The starting design was a 118-residue nanobody modelled against a Cupin 2 conserved barrel domain-containing protein from Gammaproteobacteria. It sat with CDR3 spread across a short helix and several strands of the target, while CDR1 and CDR2 met the neighbouring loops.

Target sequence: MSLQNILQTFAVINPNKQVSTEIADSSLYQRLNEDYNSFKGCELVSCYTFDKDWDSWEIHPAGDELVILMSGLVTFVIESGVETRETCLSKPGDYVVVPKGHWHTARLSKSSTVLFITPGEDTQHRSA

Starting nanobody: QVQLVETGGGLVQPGGSLKLSCAASGSSISNLLMGWYRQAPGKQRELVATMLLDGDTLSEDSVKGRFTISRDNAKNTVYLQMNSLKPEDTAVYYCNAGDPRQIGILYWGQGTQVTVSS

Modelled complex:
Amino acid sequence: MSLQNILQTFAVINPNKQVSTEIADSSLYQRLNEDYNSFKGCELVSCYTFDKDWDSWEIHPAGDELVILMSGLVTFVIESGVETRETCLSKPGDYVVVPKGHWHTARLSKSSTVLFITPGEDTQHRSA
Amino acid sequence: QVQLVETGGGLVQPGGSLKLSCAASGSSISNLLMGWYRQAPGKQRELVATMLLDGDTLSEDSVKGRFTISRDNAKNTVYLQMNSLKPEDTAVYYCNAGDPRQIGILYWGQGTQVTVSS
């Protein structure tokens, strides 16, 4: 087993609870789709540093997403029916669960590093 | 929508150099997984070089030390510096962008031809 850094190499948890490592290069999405049965039943463990508000909304129809602040200050805006809720992650280790099938986006006050555990099957986006 | 336009391809002699550019619009490249791919006739498209989210870069073994990916965030442009070119580097070169927030969606440029011959 070798040392990995989640900022460079993501992890895929398959339906059998086995973990594969995937370098976060520009071919990542193609590999996730092709090598994991269109990502059915899989979870992606990923980590990103953001400097600006997201310019799109996301939805994960396949399951809940776990969103964990590693550093910085990020507000997640989550739609629930006709209402939206804002949850501010301000301390390292703060987290929120984004429920299956809920559109969400992020607003940042400063550069922030966020860890995600995402049921990536059939994830969709729309413009903010 | 993200759009990518490659320029800088051409005909070059073995040992020569070229610098490819990939101008992006529709999103900031600082939020994207940017990479360069190539496709030789009759072959599958292959990754050449990529920029990781933390700013580190990786290159395929066959071009390591010869090709360098870089970016200019102010111009929203990614570059591929190609040195010590060989005939086997002949291919159409494509820029692509993966949005790490959009699993299953990739954006591709139109490609630019690089031909290395005597």

In CDR3, P100 lay against target Y48, R101 formed salt bridges with target E58 and E65, and I103 rested on target Y29 and L32. Binder L33, T50 and N96 gathered around target D25 and S26. Numbering runs sequentially along each chain and follows no antibody scheme. All structures were computed, and every verdict on binding was inferred from them without measurement.

The first variant combined G35T and G104V, replacing binder glycines that grazed target S26 and Y29, respectively. It ranked worse than the start, which remained the parent, the design on which further substitutions were made. No reliable complex emerged. Either branched side chain may have lacked room, but their effects could not be separated.

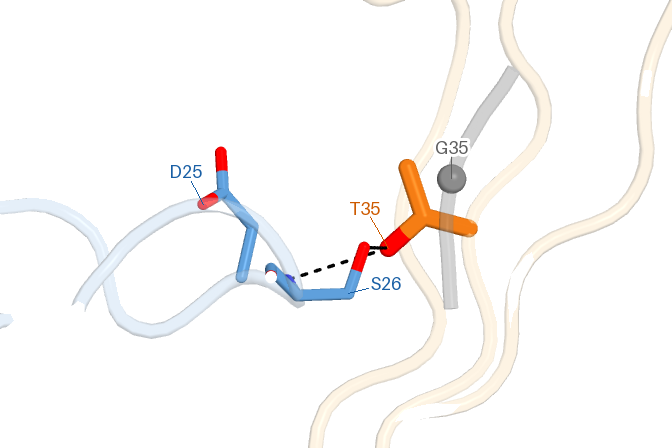
G35T beside target D25 and S26, with the old residue gray, the new one orange and the target's residues blue. Only one of the repeated predictions is pictured each time, with dashes for its possible hydrogen bonds; some don't hold up in repeat predictions, and the text doesn't count them.

Q102K altered a CDR3 glutamine that leaned on target H125 and hydrogen-bonded to it through the backbone. The variant was a better predicted binder and became the parent. Lysine kept the packing without the hydrogen bond. Its charge may have suited this acidic region, although the contacts did not explain the gain.

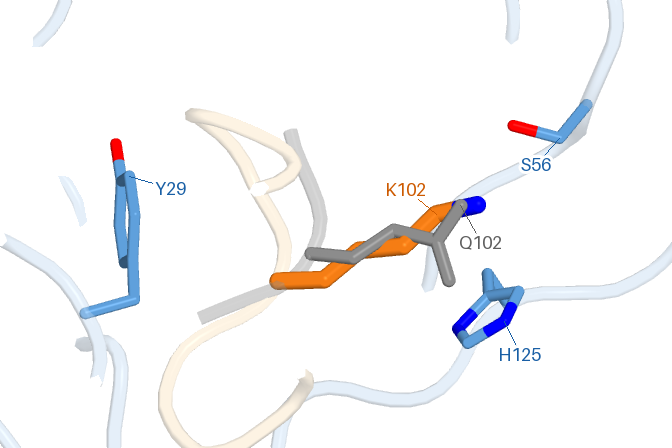
Q102K with target Y29, S56 and H125.

K102D and Y107V came together in CDR3, replacing the lysine on target H125 and a tyrosine with no consistent partner. The pair was expected to hurt. The nanobody could no longer be placed with confidence, possibly because of the charge reversal.

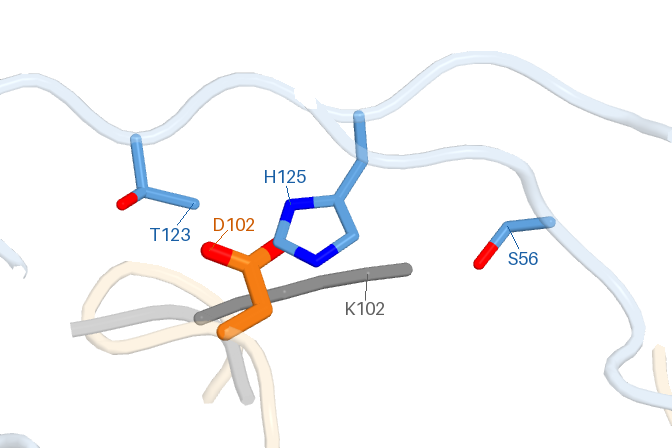
K102D with target S56, T123 and H125.

In CDR1, S27N changed a serine that only brushed target D55. The ranking was essentially unchanged, and the parent kept serine. Asparagine made the same glancing contact, suggesting a peripheral position.

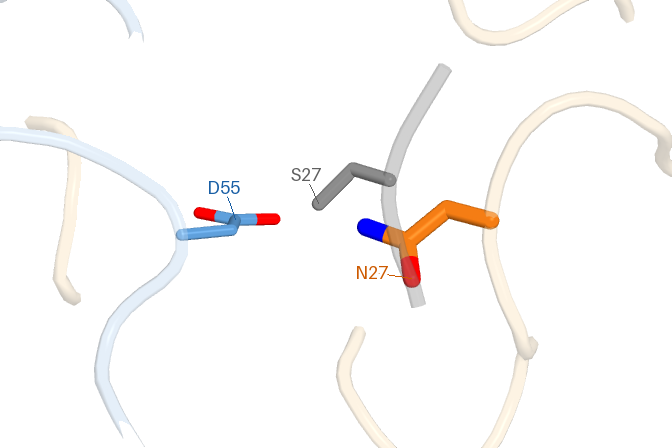
S27N near target D55.

G104D put an acid in place of the CDR3 glycine that skirted target Y29 and N33. This variant underperformed in silico and gave no dependable binding mode. As with the earlier valine, a side chain here may have crowded the helix or disturbed a loop shape that glycine allowed.

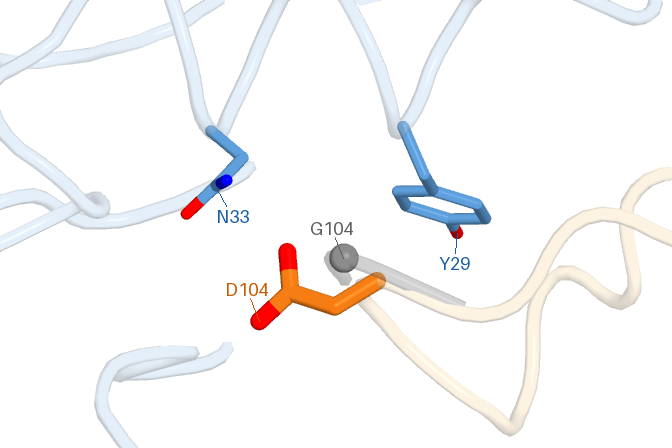
G104D beside target Y29 and N33.

K102D was then made alone, again removing the lysine that lay on target H125. It was expected to reduce affinity. No convincing complex formed, so this substitution was harmful even without Y107V. Repulsion from target acids such as D55 and E58 was a plausible cause.

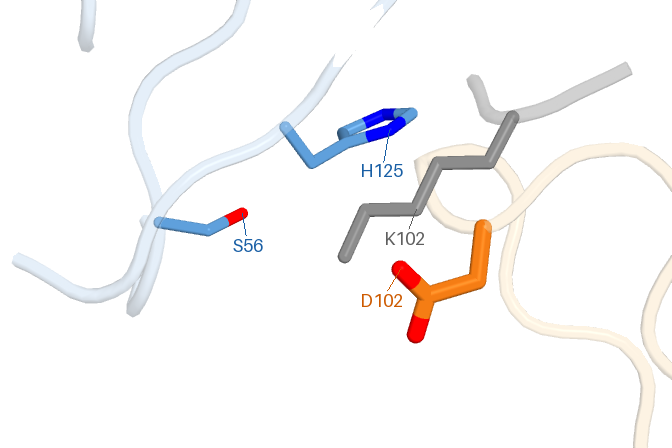
K102D with target S56 and H125.

K102R kept the positive charge of that same lysine against target H125. The result was a poorer predicted binder, with no settled placement. Charge alone therefore seemed insufficient, and the broad guanidinium group may have fitted less easily than the slimmer lysine or shorter glutamine.

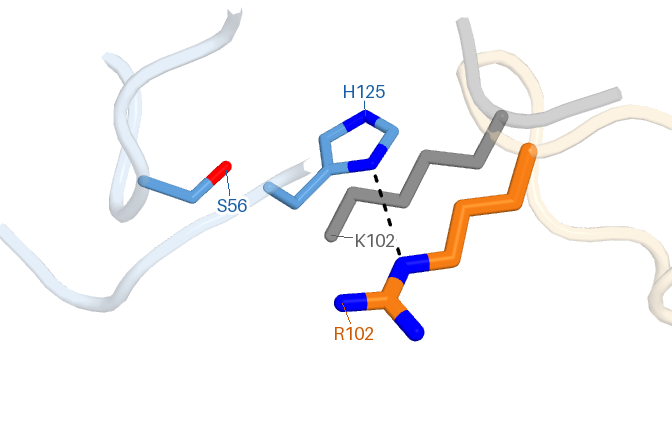
K102R with target S56 and H125.

N96S and L106I changed both ends of CDR3, where asparagine hydrogen-bonded to target S26 and leucine rested on target Q30. The variant ranked worse, and its position on the target was uncertain. Serine may have been too short for the bond, or isoleucine awkwardly branched.

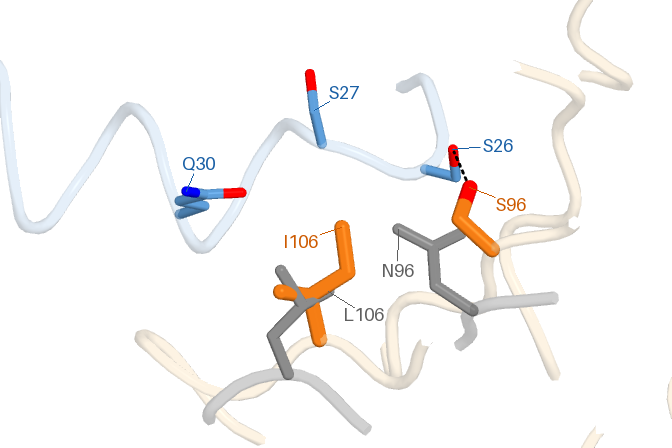
N96S and L106I with target S26, S27 and Q30.

D56E lengthened a CDR2 aspartate that hydrogen-bonded to target Q8. Predicted binding stayed about level, and aspartate was retained. Glutamate only skimmed Q8, which suggested that the bond contributed little.

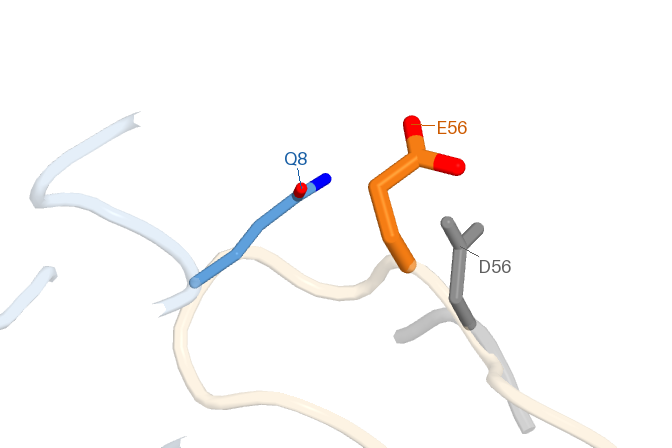
D56E beside target Q8.

R101Q neutralized the CDR3 arginine that lay against target Y48, W54 and F116 and paired with E58 and E65. The substitution was expected to hurt, and no trustworthy complex was obtained. In this parent, the salt bridges or the long side chain's packing probably helped to seat the loop.

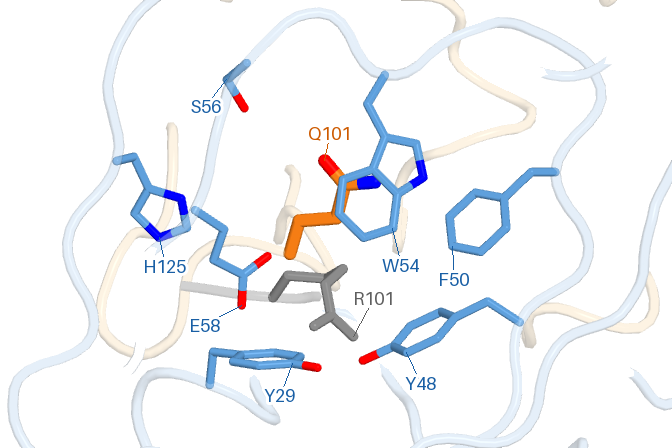
R101Q among target residues including Y48, W54 and E58.

I103F enlarged the CDR3 residue lodged among target Y29, L32, N33, F39 and G120. It outperformed the parent in silico and was carried forward. Phenylalanine kept most of those neighbours and reached target L44, T118 and T123, while its backbone hydrogen-bonded to E58 and H125. The ring probably filled this largely hydrophobic pocket more completely. Nearby contacts shifted too, with binder Y37 settling against target S27.

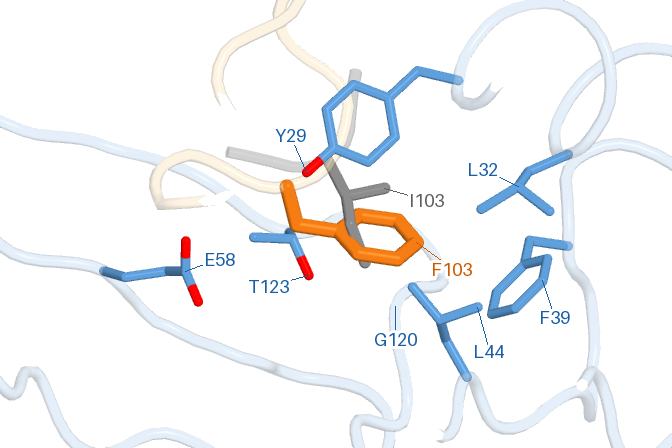
I103F among target residues including Y29, L32, F39 and L44, with the old binder overlaid on the new pose.

L33R in CDR1 was paired with T50G in CDR2. The leucine had covered target D25 and S26, and the threonine had touched D25 and hydrogen-bonded to S26. This variant ranked far worse. Arginine extended to target F10 and bonded to the backbone of A24, but glycine made no lasting contact. Losing the threonine's bonds may have outweighed the additions, though the arginine could also have been responsible.

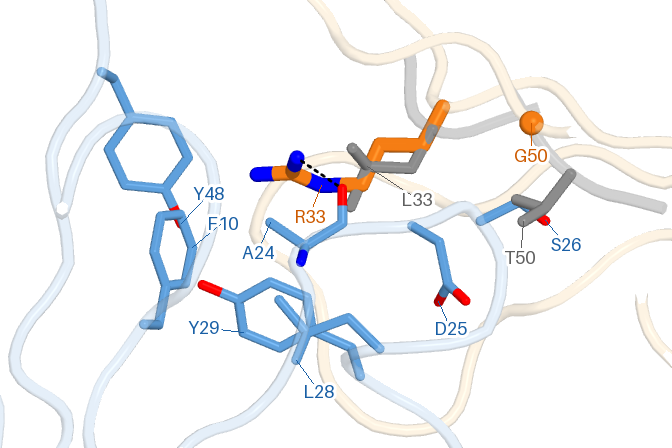
L33R and T50G near target F10, A24, D25 and S26.

D54T replaced a CDR2 aspartate that scarcely reached target Q8. It was expected to enhance affinity and joined the parent. Threonine sat against Q8, and binder D56 regained a hydrogen bond to that residue, lost with I103F. A small neutral side chain apparently let the loops approach more closely.

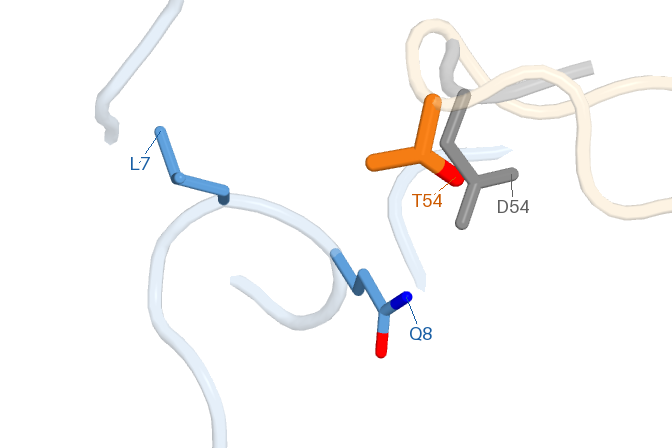
D54T beside target L7 and Q8.

T54I and R101G changed that threonine on target Q8 and the arginine, which now rested on target Y48 and W54 without its earlier salt bridges. The combination was a poorer predicted binder. Isoleucine added contact with target L7, whereas glycine hardly engaged the aromatic residues. Lost packing or a looser CDR3 was a likely cost, but neither substitution was tested alone.

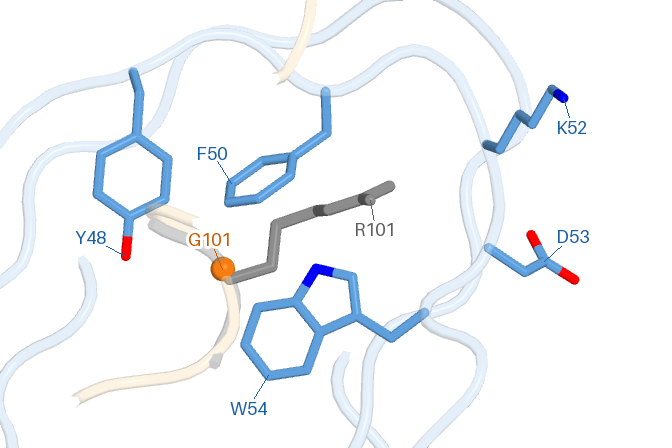
R101G near target Y48, F50 and W54.

T54R and L58F enlarged CDR2 residues that lay on target Q8 and I23, respectively. The variant underperformed by a wide margin in silico. Arginine met target L7 instead of Q8, and phenylalanine found no stable partner. One or both may have been too bulky for this edge of the interface.

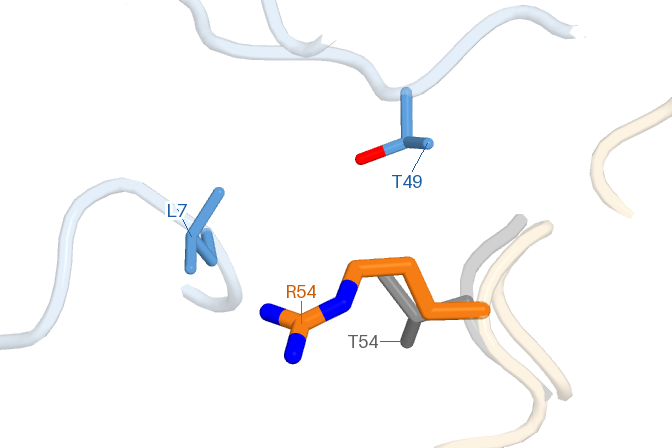
T54R with target L7 and T49, the old binder overlaid on the new pose.

L53I moved the branch point of a CDR2 leucine in light contact with target Y48. It ranked far worse. Isoleucine actually touched more of the target, at F10, A24 and Y48, but binder L33 lost target A24 and L28, and binder N96 lost its bond to the target S26 backbone. Branching near the main chain may have displaced these neighbours.

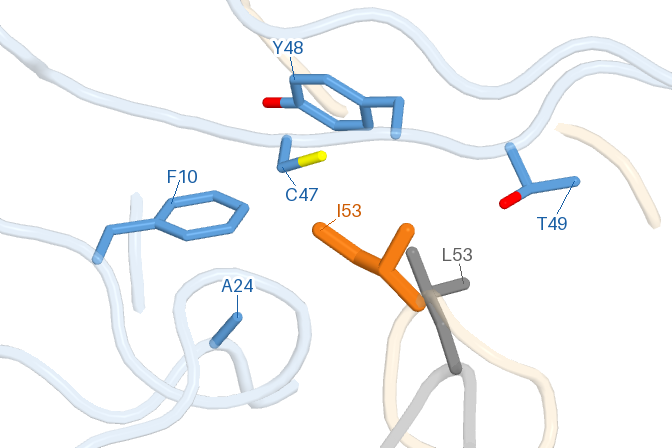
L53I among target residues including F10, A24 and Y48.

N31E changed a CDR1 asparagine at the fringe of target T49, F50 and D51, while G98A changed a CDR3 glycine with no regular contact. Together they were expected to help, and both were kept. Alanine nestled against target S26 and Y29, whereas glutamate lay near the like-charged target D51. The methyl group may have filled a gap or stiffened the loop, but the gain could not be assigned to either substitution.

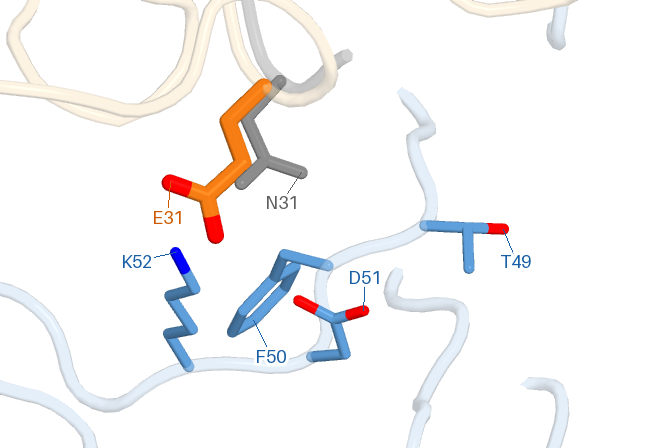
N31E beside target T49, F50, D51 and K52.

R101S and L106E replaced the CDR3 arginine on target Y48 and W54 and the leucine on target Y29 and Q30. The variant was a better predicted binder and was adopted. Serine still met both aromatic residues, and glutamate preserved the leucine's packing while hydrogen-bonding to the side chain and backbone of Q30. Those bonds may have helped, and arginine may have become dispensable once its salt bridges were gone, though only the pair was assessed.

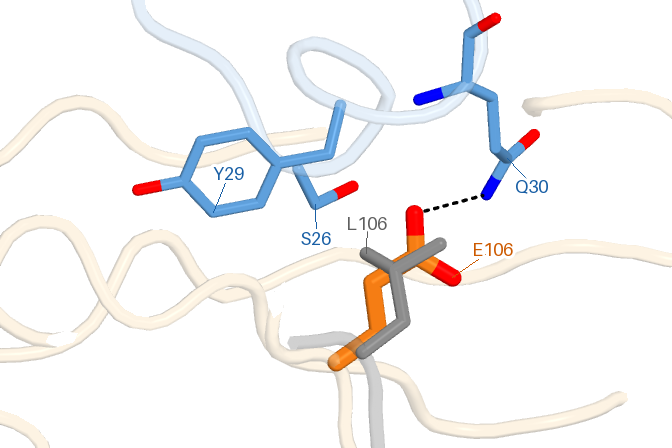
L106E with target S26, Y29 and Q30.

That variant was the best overall. Carrying N31E, D54T, G98A, R101S, Q102K, I103F and L106E, it ranked far better than the start and had a confidently predicted interface.

Final nanobody: QVQLVETGGGLVQPGGSLKLSCAASGSSISELLMGWYRQAPGKQRELVATMLLTGDTLSEDSVKGRFTISRDNAKNTVYLQMNSLKPEDTAVYYCNAADPSKFGIEYWGQGTQVTVSS

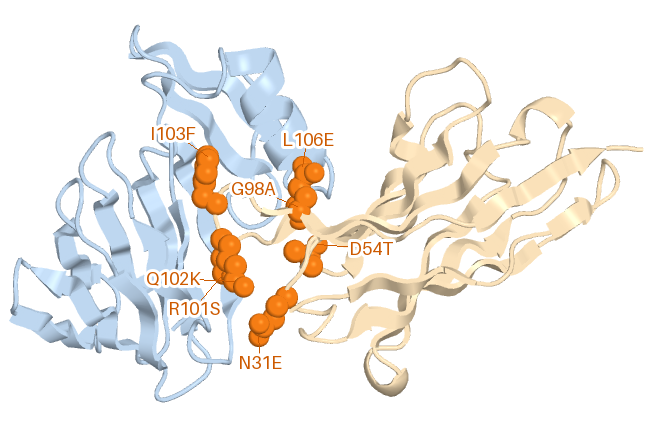
The final complex, with the target pale blue, the binder pale orange and side chains that differ from the start as orange spheres.

The predictions favored an interface carried by CDR3. Binder position 103 suited an aromatic ring in the pocket lined by target Y29, L32, F39 and L44. Position 102 preferred lysine, which lay on target H125 and ultimately paired with D55. Alanine at 98 and glutamate at 106 fitted against the target helix, and serine sufficed at 101, although each arrived with a second substitution. Supporting these were binder T50 and N96, hydrogen-bonded to target S26, and a small neutral residue at 54 against target Q8.

The predictions disfavored aspartate or arginine at binder position 102, aspartate at 104, isoleucine at 53, and glutamine at 101 while the arginine still held salt bridges. Paired substitutions also cautioned against glycine at 50 or 101 and added bulk at 33, 35, 54, 58 or 104. Extra contact at one position was not enough by itself, and the favored designs kept their hold on the target's stretch from D25 to Q30.